The residue that most sets this binding site apart is a methionine: long, flexible and greasy, it sits on a loop of the target, an RNA-binding protein from Ramlibacter. The sequence shown may be only one domain of that protein. The binder is a small designed protein of 82 residues.

Target sequence: MKHFELTKDMTNIRGQFYPTGHILLMLPDAGAAEAAGRALVDAGLADADIQLITPEVMLGQVVRTIGDSGATLPSPGTEADTVRRFAQYASQGHHALLVRAPDSDDSERVMHALRGHPVAHAQKYRMLVIEDLA
Starting design: QRRFRFQDPETAIEELKSHPDFKEDEDTNTYTLSNDDIDLTLSYTDGDDGFNFTPDSLKKLFGLDDGETLTFDPDTNTATVV

Backbone model:
């Protein structure tokens, strides 16, 4: 499991965090995130495909790309809800894993491997939509 | 229950336009993106809250079985498979 680095391929054309082909998982603390990352490696994922997002990085880098998008006021629906939800998880000490899972077989393997783990939220970024997994 | 949230449509259109396999039909306001990984046909009118997909594109994009449909909640920008 490696440290998260925000790269251009993880943002949409407006610069918002939108890592297409990845699953974002919320775990309640660093220990839970570490255990989930090990479970994913044991299930056959490459260590390099699993990135840890600490609460500080979530608030300082990720949330800012969503909330600071565009030339006007943020959309009151989706963007505001996402910012509020991610900030709330981070304020509670949640750590996120960003997991490369480009196809549906990858998504099924990830979610199967994490059964019994305390995943608070899971979502997959697809080209036009974000899919809720848990 | 499978739930989806749409990306902002104007942002999503700009993303599609950058793709090398992207095509636009200005007469019908129709956008297509077809390659080995995706086969998508949709329409979008400026100011809409979402895309209009062809039935075939919906099945492929959302992985719908025969008989499954989507319901859309515009207040939350969320689609649910039913």

That methionine is M127. Beside it lie L128 and then a strand, V129 to D132, that mixes greasy and charged residues. Nearby, a loop offers N12, I13 and R14. The starting design lays its first strand (R2 to F6) along the target's strand, and sets its first helix against the N12–R14 loop. Nothing here comes from a laboratory: a model computes both the structures and the effects on binding. Each variant is compared with the working design, the best so far.

Q: What happens when the working design takes A12E, on the first helix, and L40A, on a central strand?

A: The pair is computed to be roughly neutral, so the working design stays as it is. E12 now rests against the target's L128, while A40 loses the contact L40 had there. Elsewhere, binder E14 gains a salt bridge with the target's R14, but Q7 loses its hydrogen bonds to M127 and L128. These gains and losses may simply offset each other.

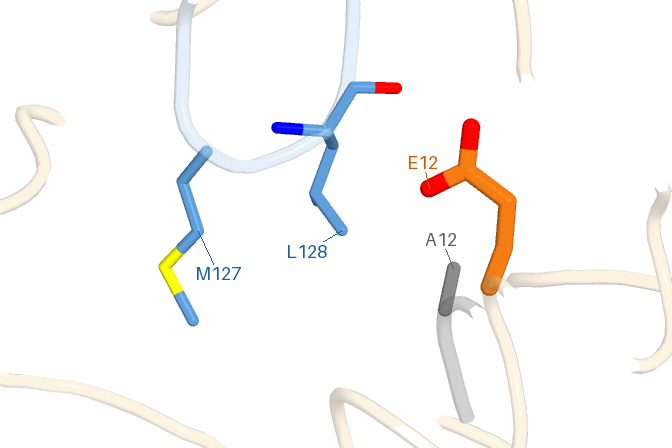
Close-up of A12E near the target's M127 and L128, with the old side chain in gray, the new one in orange and the target's residues in blue. In every panel, a dashed line is a polar contact in that particular model; the description keeps to bonds found in a majority of the models.

Q: How does the design respond to F4L, in the first strand, together with E15L, on the first helix?

A: This variant is computed to be strongly unfavorable, and neither substitution is kept. F4 lies against the target's V129 and E131. E15 touches N12 and I13, and its side chain hydrogen-bonds to the backbone of I13. The model can't place the new side chains reliably. Leucine cannot make E15's hydrogen bond, which may be part of the loss, but the two substitutions are not separated.

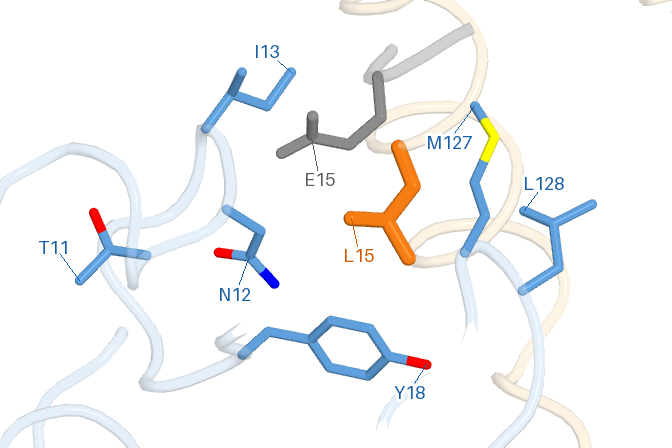
Close-up of E15L, with the target's T11, N12, I13, Y18, M127 and L128 drawn.

Q: What do R5K, in the first strand, and D8A, in the loop after it, do together?

A: Little: the variant is computed to be neutral and is not carried forward. R5 has a hydrogen bond to the target's Q123 and a salt bridge with D132. K5 loses both, keeps the backbone hydrogen bond with I130, and moves toward T78 and the like-charged R85. Residue 8 makes only slight contacts either way. From these contacts one would expect a loss, so they don't explain the result.

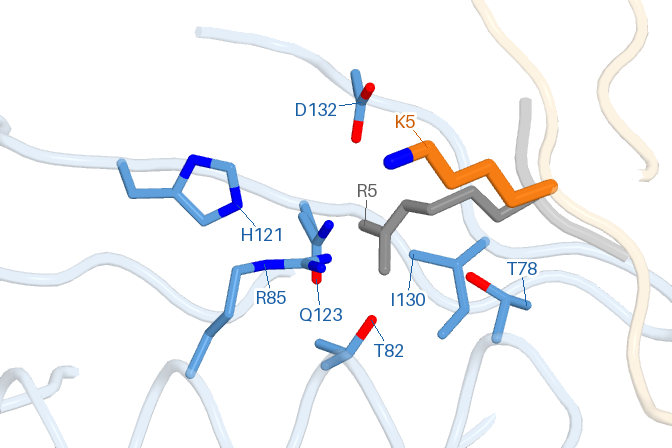
Close-up of R5K, with the target's T78, T82, R85, H121, Q123, I130 and D132 drawn.

Q: What if F6N, in the first strand, joins E15S and L16Y, both on the first helix?

A: Affinity is expected to fall sharply, and the working design is unchanged. F6 rests on the target's V129, E15 holds the N12–I13 loop, and L16 covers L128. None of the replacements gets a trustworthy position in the model. Polar asparagine is a poor match for greasy V129, a likely contributor, though the three effects can't be told apart.

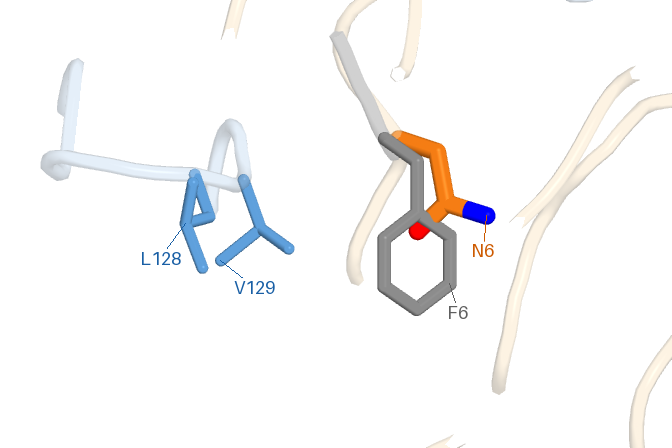
Close-up of F6N, with the target's L128 and V129 drawn.

Q: And R3H, in the first strand, with L40M, on the central strand, and L61M, on the second helix?

A: No real change is computed, so none of the three is adopted. H3 keeps both the backbone hydrogen bond and the contact with the target's D132. M40 still meets L128. M61 keeps its backbone hydrogen bond to R126 and adds a contact with L128. The neutral result probably reflects how much of the old interface survives.

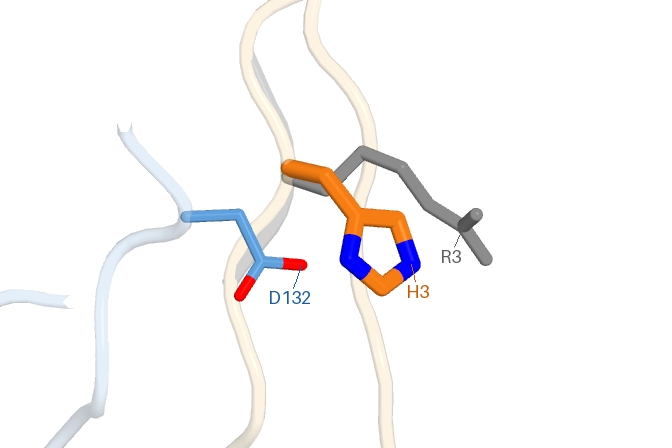
Close-up of R3H beside the target's D132.

Q: What follows from D8S, in the loop, T11L, on the first helix, and F62L, at the end of the second helix?

A: This combination is expected to enhance affinity, and all three substitutions enter the working design. T11 had a hydrogen bond to the target's R14 and touched N12; L11 only lies against R14. L62 covers V129 as F62 did, and S8 grazes S75 instead of R14. Meanwhile, binder E14 gains a salt bridge with R14, a pairing of opposite charges that may help.

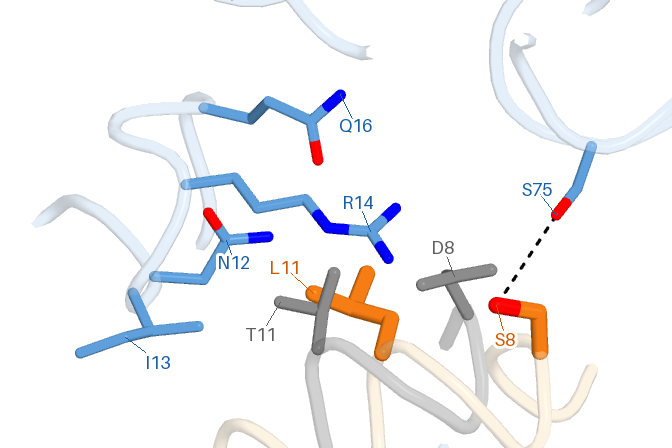
Close-up of T11L and D8S, with the target's N12, I13, R14, Q16 and S75 drawn.

Q: With S8 left in place, what do L11T and L62F do?

A: Returning these two positions to their starting residues is computed to be unfavorable, so L11 and L62 stay. T11 regains its hydrogen bond to the target's R14, and F62 still covers V129. However, Q7 loses its contact with L128, and I38 loses M127. The regained hydrogen bond apparently doesn't repay those losses. The benefit belongs to L11 and L62 as a pair, with no way to divide it.

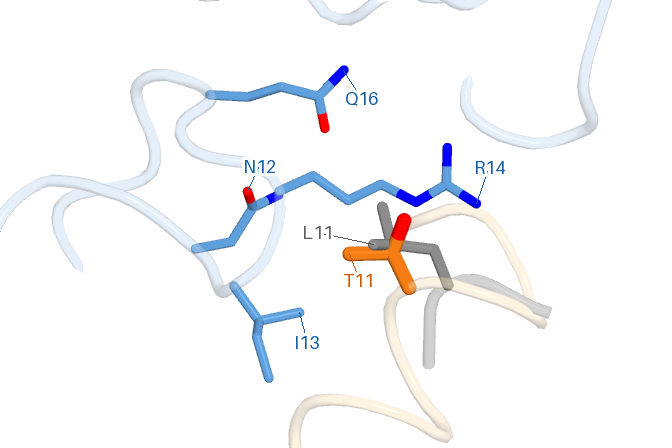
Close-up of L11T, with the target's N12, I13, R14 and Q16 drawn.

Q: How do E14T and L16M, on the first helix, fare alongside L33Y, on a central strand?

A: They are computed to be unfavorable together, and none is kept. E14's salt bridge with the target's R14 disappears, since threonine has no charge, and T14 only grazes I13. M16 still covers L128. Y33 finds no lasting contact, where L33 had touched M127. The lost charge pairing is a plausible cause, but not an isolated one.

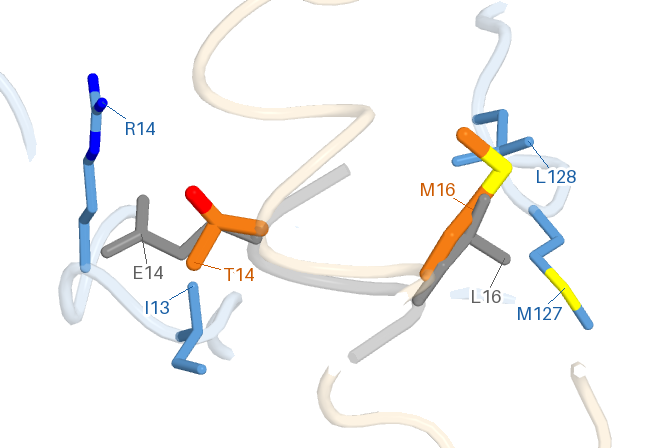
Close-up of E14T and L16M, with the target's I13, R14, M127 and L128 drawn.

Q: What comes of Q7L, in the loop, E10K and L16V, on the first helix, and I38M, on a central strand?

A: The set is computed to be favorable, and all four join the working design. L7 keeps Q7's contacts with the target's Y18 and L128, and its backbone hydrogen bond with L128. V16 still covers L128, M38 still meets M127, and K10 only grazes R14, as E10 did. Greasy L7 may suit its surroundings better than polar glutamine, though four changes share the credit.

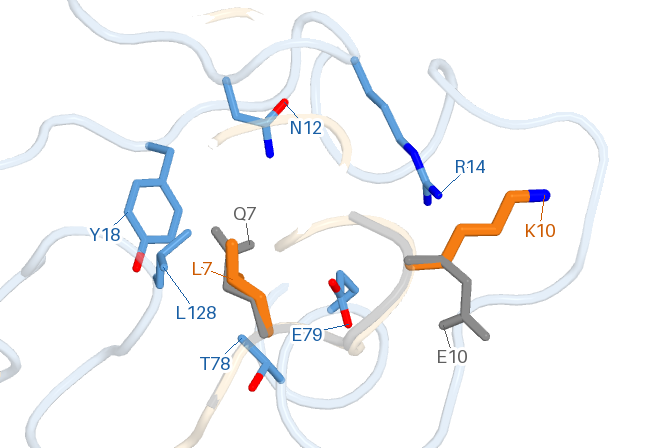
Close-up of Q7L and E10K, with the target's N12, R14, Y18, T78, E79 and L128 drawn.

Q: Do H19D, in a loop, and K60A, on the second helix, matter, given that neither residue has a lasting contact with the target?

A: Together they are expected to enhance affinity, and both are carried forward. D19 merely grazes the target's M127, and A60 touches nothing. Around them, F22 gains M127 and L61 gains L128, while L33 loses M127, F53 loses L128 and L61 loses its backbone hydrogen bond to R126. This mixed picture doesn't explain the gain.

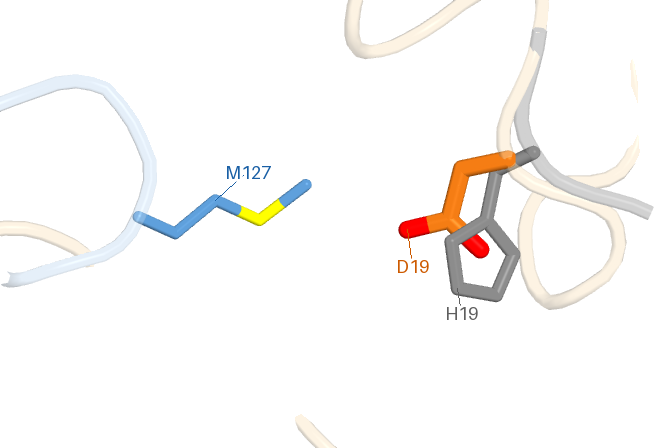
Close-up of H19D near the target's M127.

Q: What if F4M and R5Y, in the first strand, are combined with L7W, in the loop?

A: A large loss of affinity is expected, and the working design stands. M4 keeps F4's contacts with the target's V129 and E131. Y5 hydrogen-bonds to D132 but gives up R5's salt bridge there and its bond to Q123. W7 spreads over Y18, I66, E79, T82 and I130, while S18 loses I13 and M38 loses M127. Tryptophan's bulk may disturb the fit, but the trio is not separated.

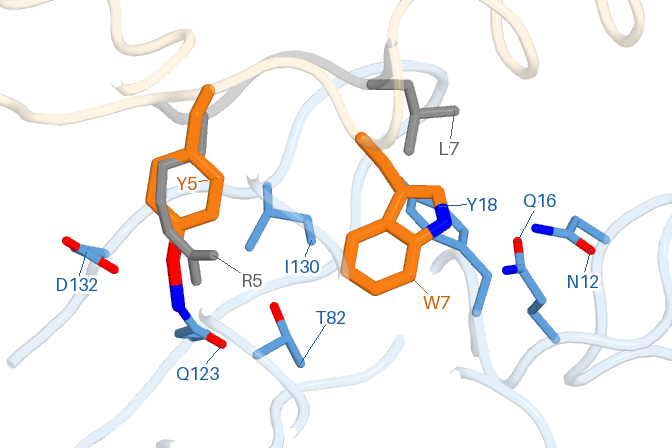
Close-up of R5Y and L7W, with the target's N12, Q16, Y18, T82, Q123, I130 and D132 drawn.

Q: How does the interface take S18W, on the first helix, and L61E, on the second?

A: Badly: the variant is computed to be strongly unfavorable and is dropped. S18 sits against the target's I13, and L61 against M127 and L128. The model gives neither new side chain a dependable position. Putting a charge where L61 meets two greasy residues is a likely problem, though W18 may share the blame.

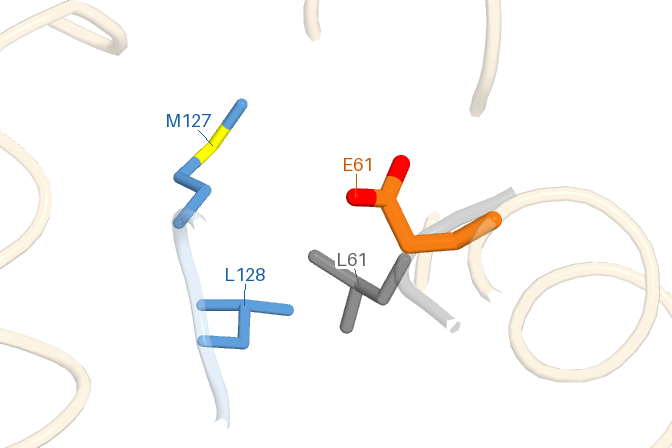
Close-up of L61E, with the target's M127 and L128 drawn.

Q: What do L33Y, on a central strand, and F53Y, in a loop, do as a pair?

A: The pair is computed to be favorable, and both tyrosines are kept. In the working design, neither L33 nor F53 has a lasting contact with the target. Y33 now lies against M127, and Y53 grazes L128. The new contact with M127 may help. Y33 found no such contact in its earlier variant, so its value seems to depend on the rest of the design.

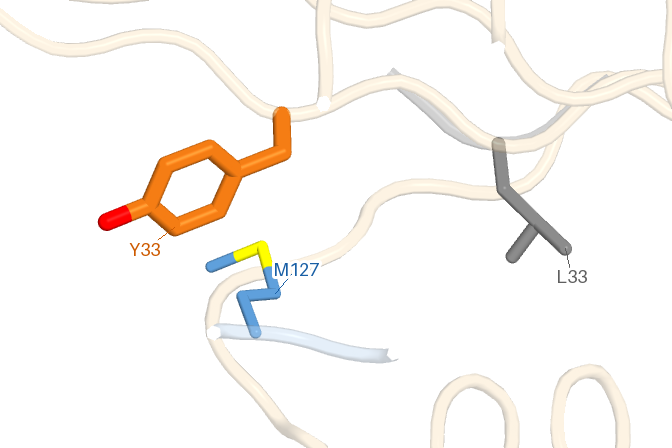
Close-up of L33Y beside the target's M127, with the old binder laid onto the new pose.

Q: Can E14D, on the first helix, be combined with F22Y, in a loop, and L40M, on a central strand?

A: Affinity is expected to drop, so all three are left out. D14 only grazes the target's I13 and R14, without E14's salt bridge. Y22 holds M127 more weakly than F22 did, and M40 touches it as slightly as L40. Aspartate has the same charge as glutamate but is shorter, which may be why the salt bridge is lost.

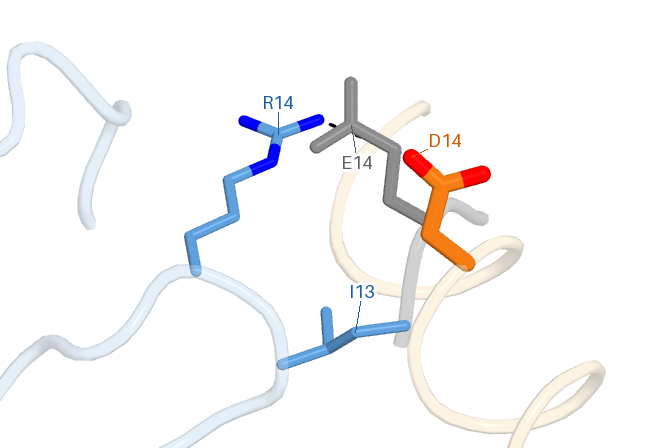
Close-up of E14D, with the target's I13 and R14 drawn.

Q: What about L7M, in the loop, L11K, on the first helix, and G63K, in the loop after the second helix?

A: This variant is computed to be about neutral, and the working design keeps its own residues. M7 repeats L7's contacts with the target's Y18 and L128. K11 still lies against R14 despite their like charges, and gains a hydrogen bond to Q16 and a salt bridge with E79. K63 settles on R126, another like charge. Attraction and repulsion may roughly cancel.

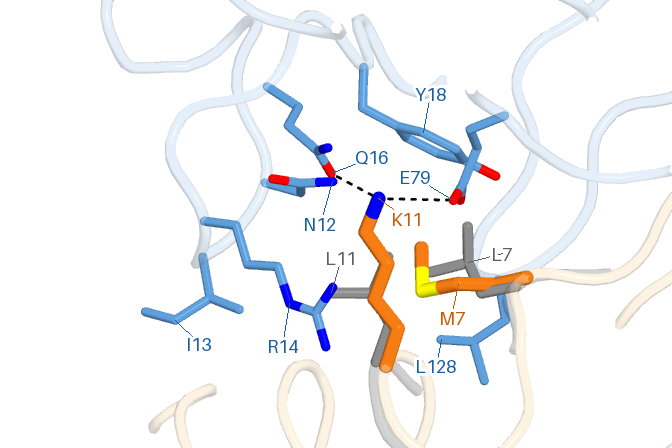
Close-up of L11K and L7M, with the target's N12, I13, R14, Q16, Y18, E79 and L128 drawn.

Q: Finally, what do R3A, in the first strand, and Y33N, on the central strand, do together?

A: They are computed to be strongly unfavorable, and neither is kept. A3 retains the backbone hydrogen bond with the target's D132 but loses the contact made by R3's side chain. N33 only grazes M127, where Y33 had lain against it. Both replacements are smaller and cover less of the target, a probable reason, with the shares unknown.

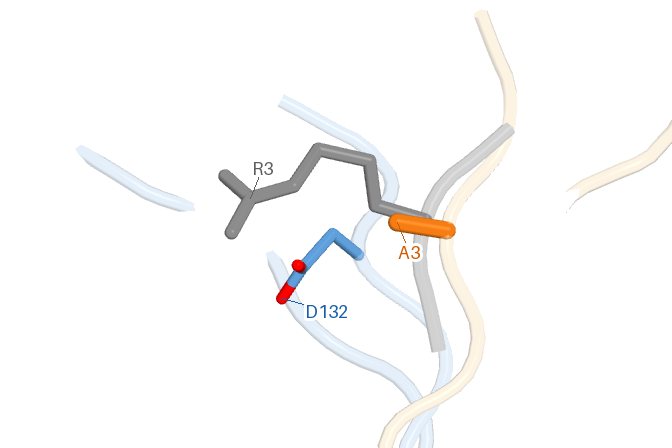
Close-up of R3A beside the target's D132.

The best design is therefore the one with Q7L, D8S, E10K, T11L, L16V, H19D, L33Y, I38M, F53Y, K60A and F62L. It is computed to be far more favorable than the starting design.

Final design: QRRFRFLSPKLAIEEVKSDPDFKEDEDTNTYTYSNDDMDLTLSYTDGDDGFNYTPDSLKALLGLDDGETLTFDPDTNTATVV

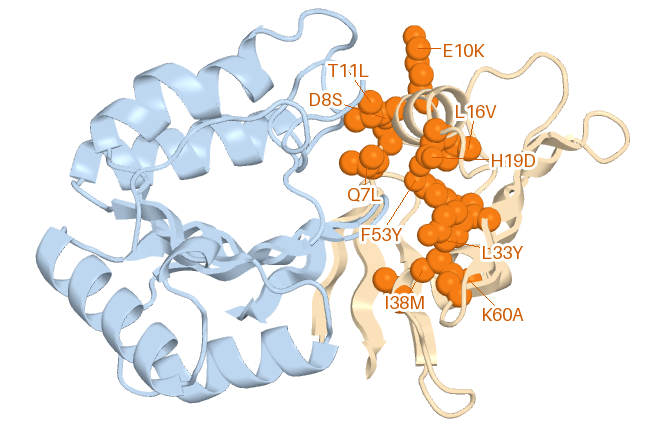
The whole final complex, with the target in pale blue, the binder in pale orange and the side chains that differ from the start shown as orange spheres.

What does this target want from a binder? The predictions favor a first strand paired with the target's V129–D132 strand. Phenylalanines at 4 and 6 cover V129, and arginines at 3 and 5 face D132, although H3 and K5 are tolerated in neutral variants. Around M127 and L128 they favor greasy side chains: leucine or methionine at 7 and 61, valine at 16, and an aromatic at 22 and, in the final setting, 33. At 14, glutamate is favored for its salt bridge with R14; both shorter replacements come with losses. At 15, glutamate is the safer choice beside N12 and I13. Position 11 accepts leucine or lysine, while threonine appears only in a weaker pair. The changes to avoid are a charge at 61, tryptophan at 7 or 18, and asparagine at 6 or 33. Most of these substitutions were made in company, so each lesson is a lean rather than a rule.